Student: The target is a cyclic nucleotide-binding protein from Desulfobacteraceae.

Target sequence: MVTRDELRKNIILEYLTDEMLDELSIITIVIKAKKGTVIYTEGDSAQNVYMLKSGKVLLEQKISPTISVMVNSIDPGESFGWAFLLDKGSNALTATCNEDCEIYMINRDVVLDLMDKDQSLGFMMMKQLSAVLKRRLDQRTIQFLNSVKSHPDIKGLEEC

Starting binder: HKYSFKDGLVAVMNILLSGDDDDEDIEEAKSILEDAIKDATPEQRKVLEEIIEALDSGKSRADVVRMLERAVAKAMIGRV

Predicted structure:
Amino acid sequence: MVTRDELRKNIILEYLTDEMLDELSIITIVIKAKKGTVIYTEGDSAQNVYMLKSGKVLLEQKISPTISVMVNSIDPGESFGWAFLLDKGSNALTATCNEDCEIYMINRDVVLDLMDKDQSLGFMMMKQLSAVLKRRLDQRTIQFLNSVKSHPDIKGLEEC
Amino acid sequence: HKYSFKDGLVAVMNILLSGDDDDEDIEEAKSILEDAIKDATPEQRKVLEEIIEALDSGKSRADVVRMLERAVAKAMIGRV
Repeated sequence: MVTRDELRKNIILEYLTDEMLDELSIITIVIKAKKGTVIYTEGDSAQNVYMLKSGKVLLEQKISPTISVMVNSIDPGESFGWAFLLDKGSNALTATCNEDCEIYMINRDVVLDLMDKDQSLGFMMMKQLSAVLKRRLDQRTIQFLNSVKSHPDIKGLEEC
Repeated sequence: HKYSFKDGLVAVMNILLSGDDDDEDIEEAKSILEDAIKDATPEQRKVLEEIIEALDSGKSRADVVRMLERAVAKAMIGRV
């Protein structure tokens, strides 16, 4: 059983009440996965949300049959797989364990049912998730601009 | 016996996700599922037997893990 103190270490749960964390504890399972485990694959139907307790998870997207780009690195206390809250419910990225991991997992339908029944919990989680998504968008913007700056056409202009 | 329905499903899921993909893992998984059958309702027994058959038929570990995830979710909302 995951404790309140362990759950509160997760960024999107940090400001929930003890009572809200108790509700989440009941529906959270603990998963141990070895390095190299694929937690979910881009394009697959999103079934669960995840929170990393220990280890490292990489979120990647294939750009060719042999090349994948790391979009995000997930560290302990961070959450992933939350895109399932969108209408289409498909994973946008592949999540892979880069180390042996301990992960908290909650089923999509179970957490949505809880949010519907406890709308204060739902609001607080969505507010925190929005902040996380904005931070990730900002990181992608930086990655994109760095790629533009490194392009041969742009580097040539700077040298002039 | 040692495993409730839900606890047995979670234990097997962890074996399949953290194990070395060998026959010992499969036999341990089946032993846990068989133990969970002892106190299972008829509906729960059917689910456990389906998972045992999937292990015996050589379904991929990923496919069996998805079966386990769906079963745990149904147990949490009172549908099995």

All structures and binding effects here are model predictions, so experiments might show something different.

What does Ala73Leu do to the binder?

Tutor: It ranks far lower than the starting design. Ala73, in the binder's fourth helix, rests against target Asn107, and with leucine there the complex has no reliable predicted arrangement. Alanine's side chain is only a methyl group, so the likely explanation is that leucine needs more room than this spot offers.

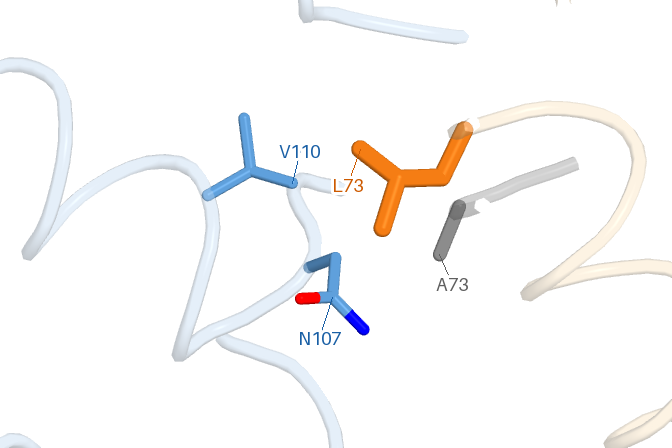
Ala73Leu near target Asn107 and Val110, with the old side chain in gray, the new one in orange and target residues in blue. Dashes in these pictures mark polar contacts in a single prediction; a bond that most other predictions lack is treated as absent in the text.

Student: How does Val10Met fare?

Tutor: It is predicted to impair binding severely. Val10, in the binder's first helix, makes a hydrophobic contact with target Ile29, whereas the mutant cannot be placed on the target with confidence. Methionine is also hydrophobic, which suggests that valine's compact shape matters too.

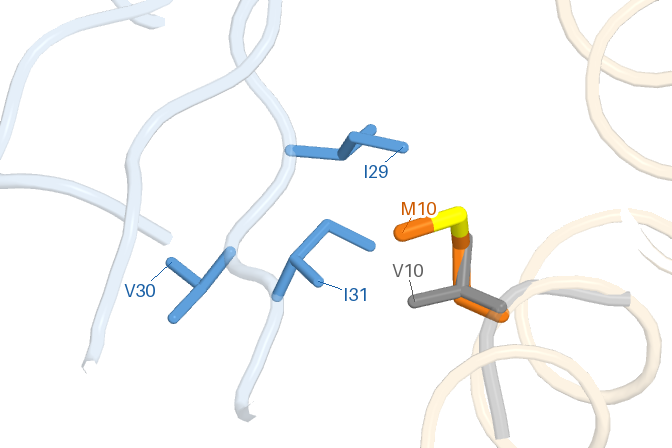
Val10Met, overlaid on the earlier pose, with target Ile29, Val30 and Ile31.

Student: And Asn14Tyr?

Tutor: That mutant ranks far lower. Asn14, also in the first helix, hydrogen-bonds to the backbone of target Val30 and Lys32, which lie in a strand. Its small amide can both donate and accept hydrogen bonds, a good match for exposed backbone. Tyrosine probably cannot reproduce that geometry, and no convincing binding mode emerges.

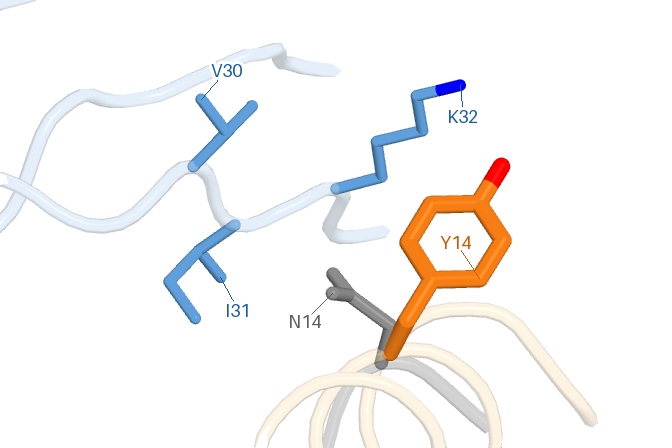
Asn14Tyr, superimposed on the earlier pose, beside target Val30, Ile31 and Lys32.

Student: What about reversing a charge with Asp20Lys?

Tutor: The ranking is about the same. Position 20 lies in a binder loop, and either side chain only grazes target Lys34. The binder's neighboring Asp21 gains a salt bridge to that lysine, but there is no net benefit, so the starting sequence remains the working design.

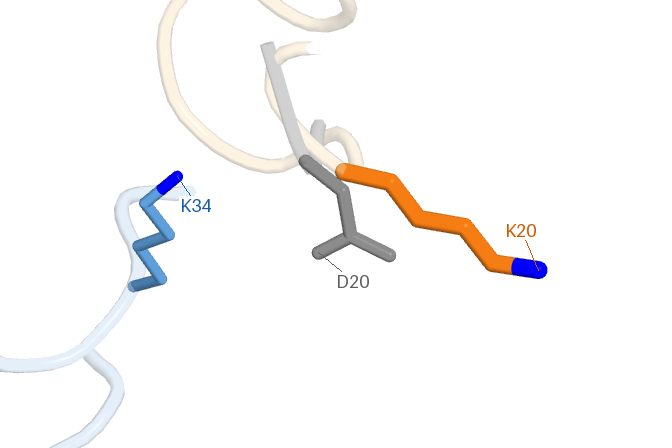
Asp20Lys beside target Lys34.

Student: What happens with Gly19Asp?

Tutor: It ranks lower. The backbone of Gly19, in the same loop, hydrogen-bonds to target Lys34, while the mutant's placement is uncertain. An acid near a lysine might look attractive, but glycine allows backbone shapes that other residues resist, and the loop may rely on that freedom.

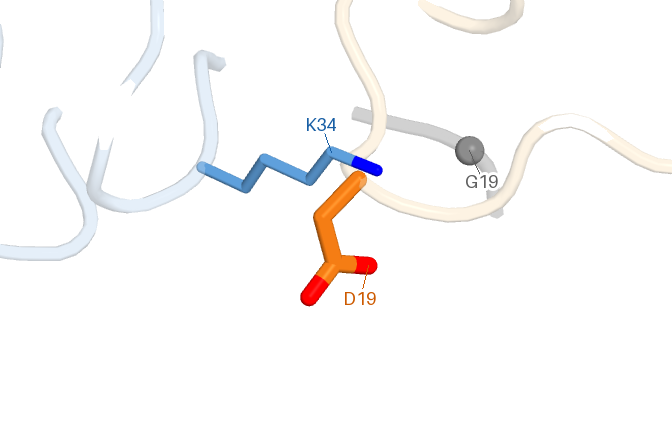
Gly19Asp, overlaid on the earlier pose, near target Lys34.

Student: How does Lys6Tyr compare?

Tutor: This substitution is predicted to impair binding. Lys6, in the first helix, has only a glancing contact with target Ile26, yet with tyrosine the binder finds no dependable position. So faint a contact does little to explain the result.

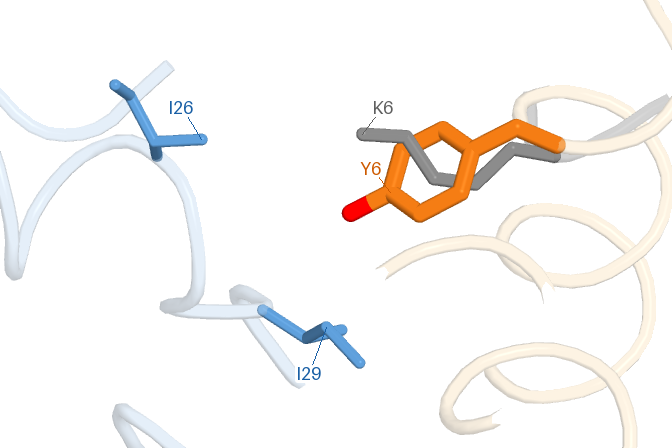
Lys6Tyr with target Ile26 and Ile29.

Student: What does Asn14Asp do?

Tutor: It ranks far lower, and the complex is no longer well defined. Aspartate is about the size of asparagine, but it is charged and its side chain cannot donate a hydrogen bond. Taken with the tyrosine mutant, this suggests that the target backbone at Val30 and Lys32 needs the amide's chemistry as well as its size.

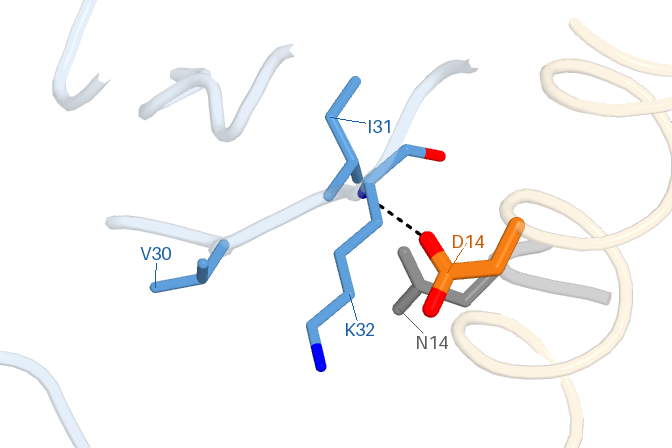
Asn14Asp beside target Val30, Ile31 and Lys32.

Student: And Leu17Val?

Tutor: It ranks higher and becomes the working design. Leu17, in the first helix, touches target Ile31 and Ala33 and forms a backbone-to-backbone hydrogen bond with target Lys34. Valine keeps only the Ile31 contact, and binder Gly19 also loses its hydrogen bond to Lys34. Those losses do not explain the gain, though the shorter side chain may sit more comfortably against the strand.

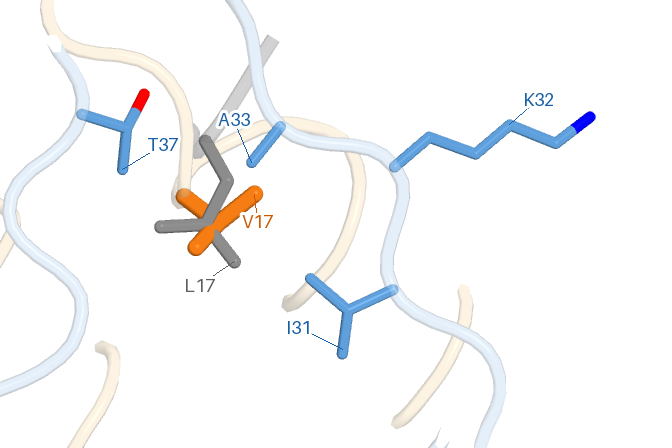
Leu17Val with target Ile31, Lys32, Ala33 and Thr37.

Student: With Val17 in place, what does Val72Lys do?

Tutor: It is predicted to impair binding greatly. Val72, in the fourth helix, lies against target Ile29, and the lysine mutant has no trustworthy docked arrangement. Putting a long, charged side chain against this hydrophobic surface probably costs it water without supplying a polar partner.

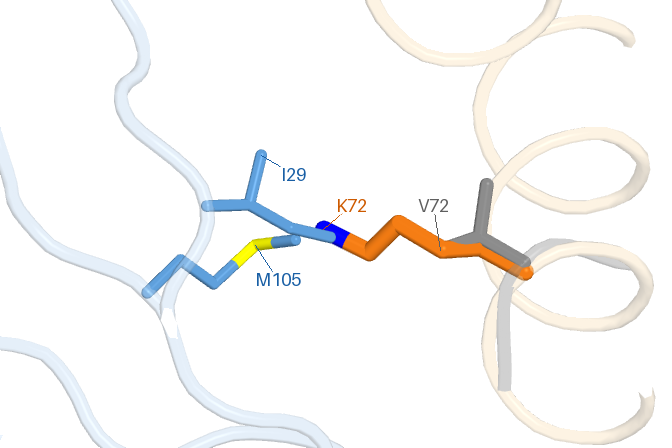
Val72Lys, superimposed on the earlier pose, near target Ile29 and Met105.

Student: How about Met76Gln?

Tutor: That one is predicted to improve binding. Met76, in the fourth helix, contacts target Ile27, Ile29 and Val110. Glutamine keeps the Ile27 contact and adds a hydrogen bond to that residue's backbone. Meanwhile, binder Met13 takes over from Val72 against target Ile29. Glutamine has a similar reach to methionine, and its hydrogen bond plausibly outweighs the lost packing. The working design is now Leu17Val/Met76Gln.

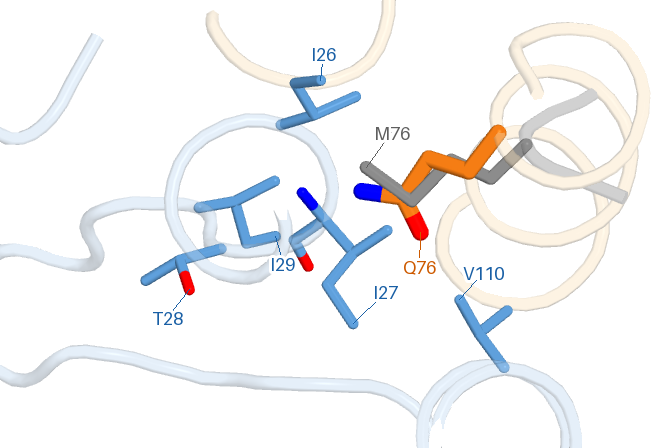
Met76Gln among target Ile26, Ile27, Thr28, Ile29 and Val110.

Student: What is the result for Ala73Val?

Tutor: It ranks far below the working design. Alanine fits against target Asn107, but valine, like leucine before it, leaves the binder without a clear placement. Both are larger and branched, which strengthens the inference that the helix passes too close to the target here for extra bulk.

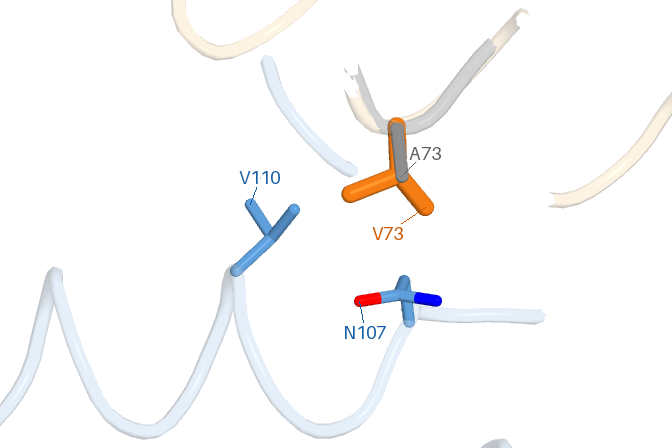
Ala73Val, overlaid on the earlier pose, with target Asn107 and Val110.

Student: What if Val17Leu restores the original residue?

Tutor: The mutant ranks lower, so Val17 stays. Besides touching target Ile31, leucine regains the Ala33 contact and the backbone hydrogen bond with Lys34. However, binder Ser18 stops resting on target Lys34, and binder Val72 replaces Met13 at target Ile29. Valine may position the adjoining loop better. It is preferred with either methionine or glutamine at position 76, despite its sparser contacts.

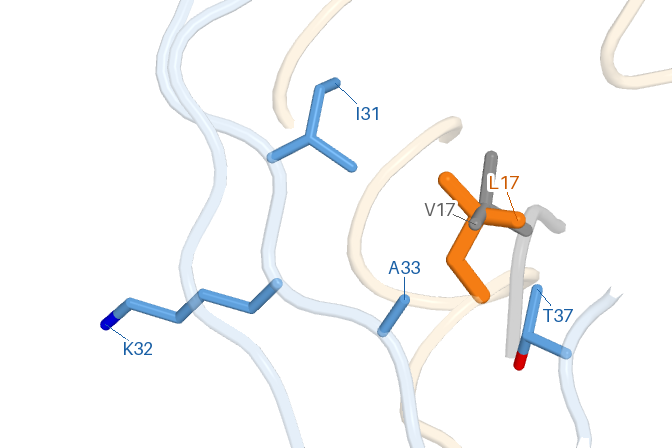
Val17Leu with target Ile31, Lys32, Ala33 and Thr37.

Student: And Gln76Phe?

Tutor: It is predicted to impair binding sharply. Gln76 lies against target Ile27 and hydrogen-bonds to its backbone, whereas phenylalanine gives no credible complex. Losing the hydrogen bond is unlikely to be the whole reason, because methionine lacks it too and still docks. The broad, rigid ring probably fits poorly where a slender, flexible chain can lie.

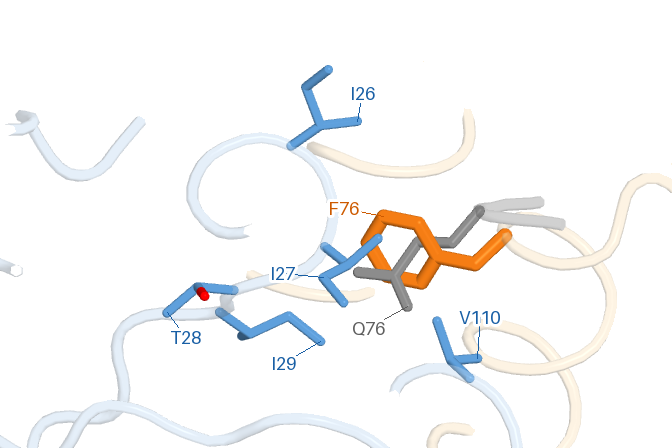
Gln76Phe among target Ile26, Ile27, Thr28, Ile29 and Val110.

Student: How does Val80His do?

Tutor: It ranks lower. Val80, at the binder's C-terminus, has no persistent contact with the target, while histidine reaches target Lys117. The contact with target Ile29 again passes from binder Met13 to Val72. These changes give no clear reason for the drop, but they show that an added contact need not help.

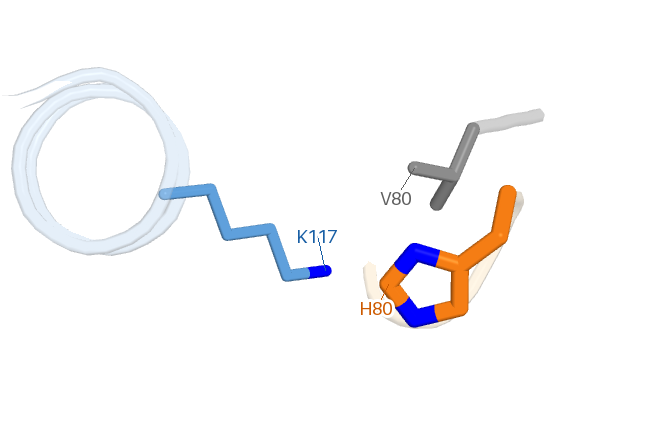
Val80His beside target Lys117.

Student: What about Lys6Asn?

Tutor: Asparagine here is predicted to impair binding. Lysine's light touch on target Ile26 disappears with nothing lasting in its place, and binder Val72 again replaces Met13 at target Ile29. Since tyrosine also ranks lower, lysine's flexible reach or positive charge may be useful, although the evidence from contacts is thin.

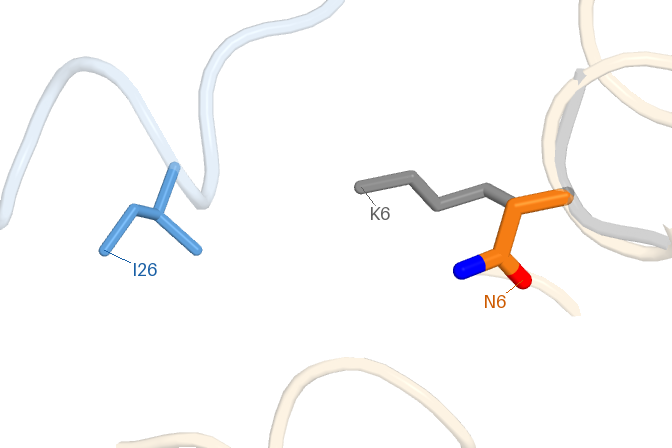
Lys6Asn near target Ile26.

Student: How does Asn14Asp behave in the present working design?

Tutor: It ranks far lower here too. Asn14 now leans on target Ile31 as well as bonding to the backbone of Val30 and Lys32, and aspartate again leaves the binding mode unresolved. The substitutions at positions 17 and 76 apparently cannot make up for losing this amide.

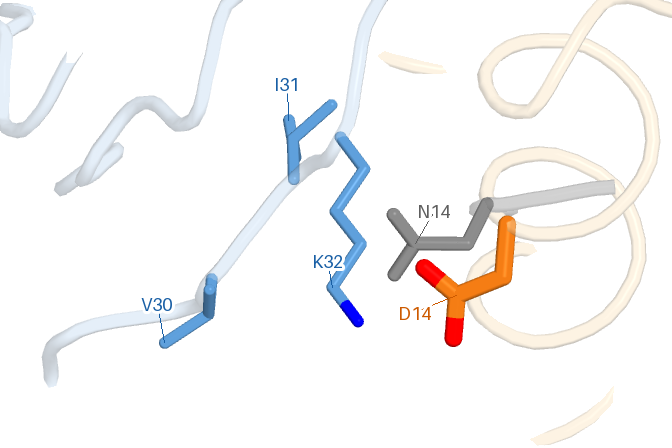
Asn14Asp with target Val30, Ile31 and Lys32.

Student: What does Ile77Leu do?

Tutor: It ranks higher and joins the working design. Ile77, in the fourth helix, contacts Val110 in a target helix. Leucine keeps that contact and also reaches target Asp113. The two side chains are isomers, so moving the branch outward probably gives a better fit. Binder Val72 also replaces Met13 at target Ile29, but that exchange occurs in lower-ranking mutants too and is unlikely to explain the gain.

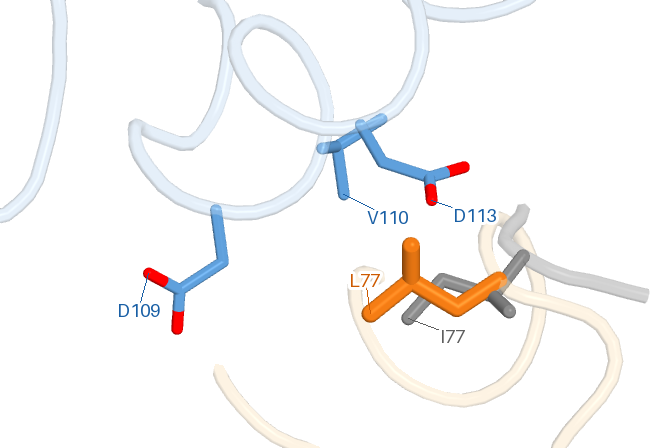
Ile77Leu beside target Asp109, Val110 and Asp113.

Student: And Met13Tyr?

Tutor: It is predicted to impair binding, so methionine stays. Met13, in the first helix, sits against target Ile31. Tyrosine keeps that contact and adds target Met105, but binder Asn14 and Val17 lose their packing against Ile31, and binder Glu69 loses its contact with Met105. A new salt bridge from binder Asp20 to target Lys34 does not compensate. The ring seems to gain its contact by displacing its neighbors.

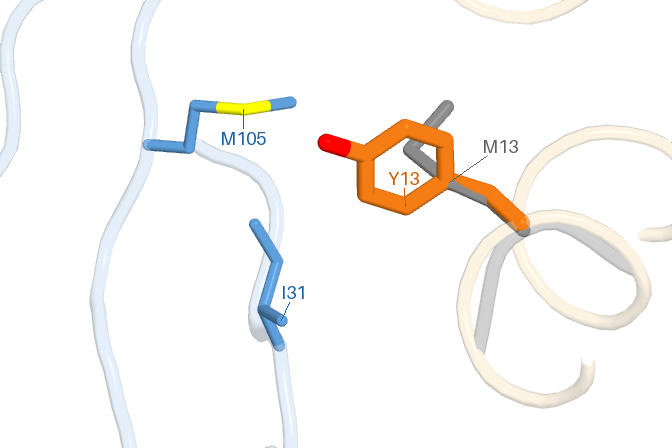
Met13Tyr with target Ile31 and Met105.

Student: Which design is best overall?

Tutor: Leu17Val/Met76Gln/Ile77Leu, which ranks far higher than the start and has a confidently predicted interface.

Its sequence is: HKYSFKDGLVAVMNILVSGDDDDEDIEEAKSILEDAIKDATPEQRKVLEEIIEALDSGKSRADVVRMLERAVAKAQLGRV

In this complex, binder Lys6 hydrogen-bonds to the backbone of target Ile26, which may help explain the preference for lysine. Binder Ser18 rests on target Lys34 and hydrogen-bonds both to its backbone and to target Thr37. Binder Gln76 touches target Val110 as well as Ile27.

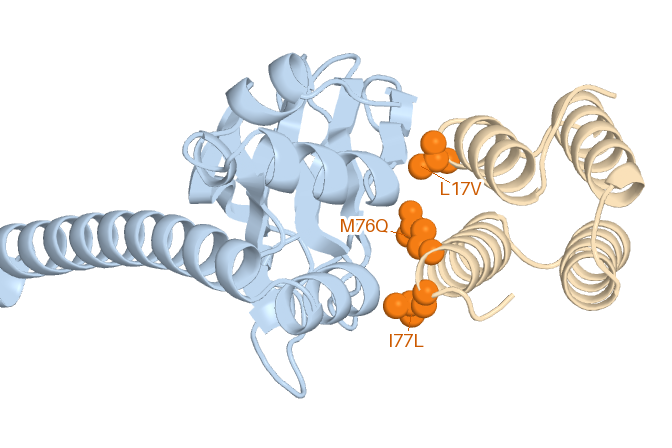
The whole final complex, with the target in pale blue, the binder in pale orange and the side chains that differ from the start as orange spheres.

Student: So what does this target want from a binder?

Tutor: The predictions favor modestly sized hydrophobic side chains along the target's strand, with binder Val10 and Val72 on Ile29, and binder Met13 and Val17 on Ile31. They also favor neutral amides that bond to the target's backbone: Asn14 at Val30 and Lys32, and Gln76 at Ile27.

In the binder's fourth helix, they favor a tiny Ala73 against target Asn107, and Leu77 against target Val110 and Asp113. Binder Glu69 hydrogen-bonds to target Asn48 and touches Met105, though no mutant tests it. Binder Lys6 and Gly19 are preferred to the replacements tried.

The predictions argue against extra bulk at binder position 73, longer chains at 10 and 17, aromatic rings at 6, 13, 14 and 76, aspartate at 14 or 19, lysine at 72 and histidine at 80. Overall, they favor a close fit and well-matched hydrogen bonds over simply touching more of the target.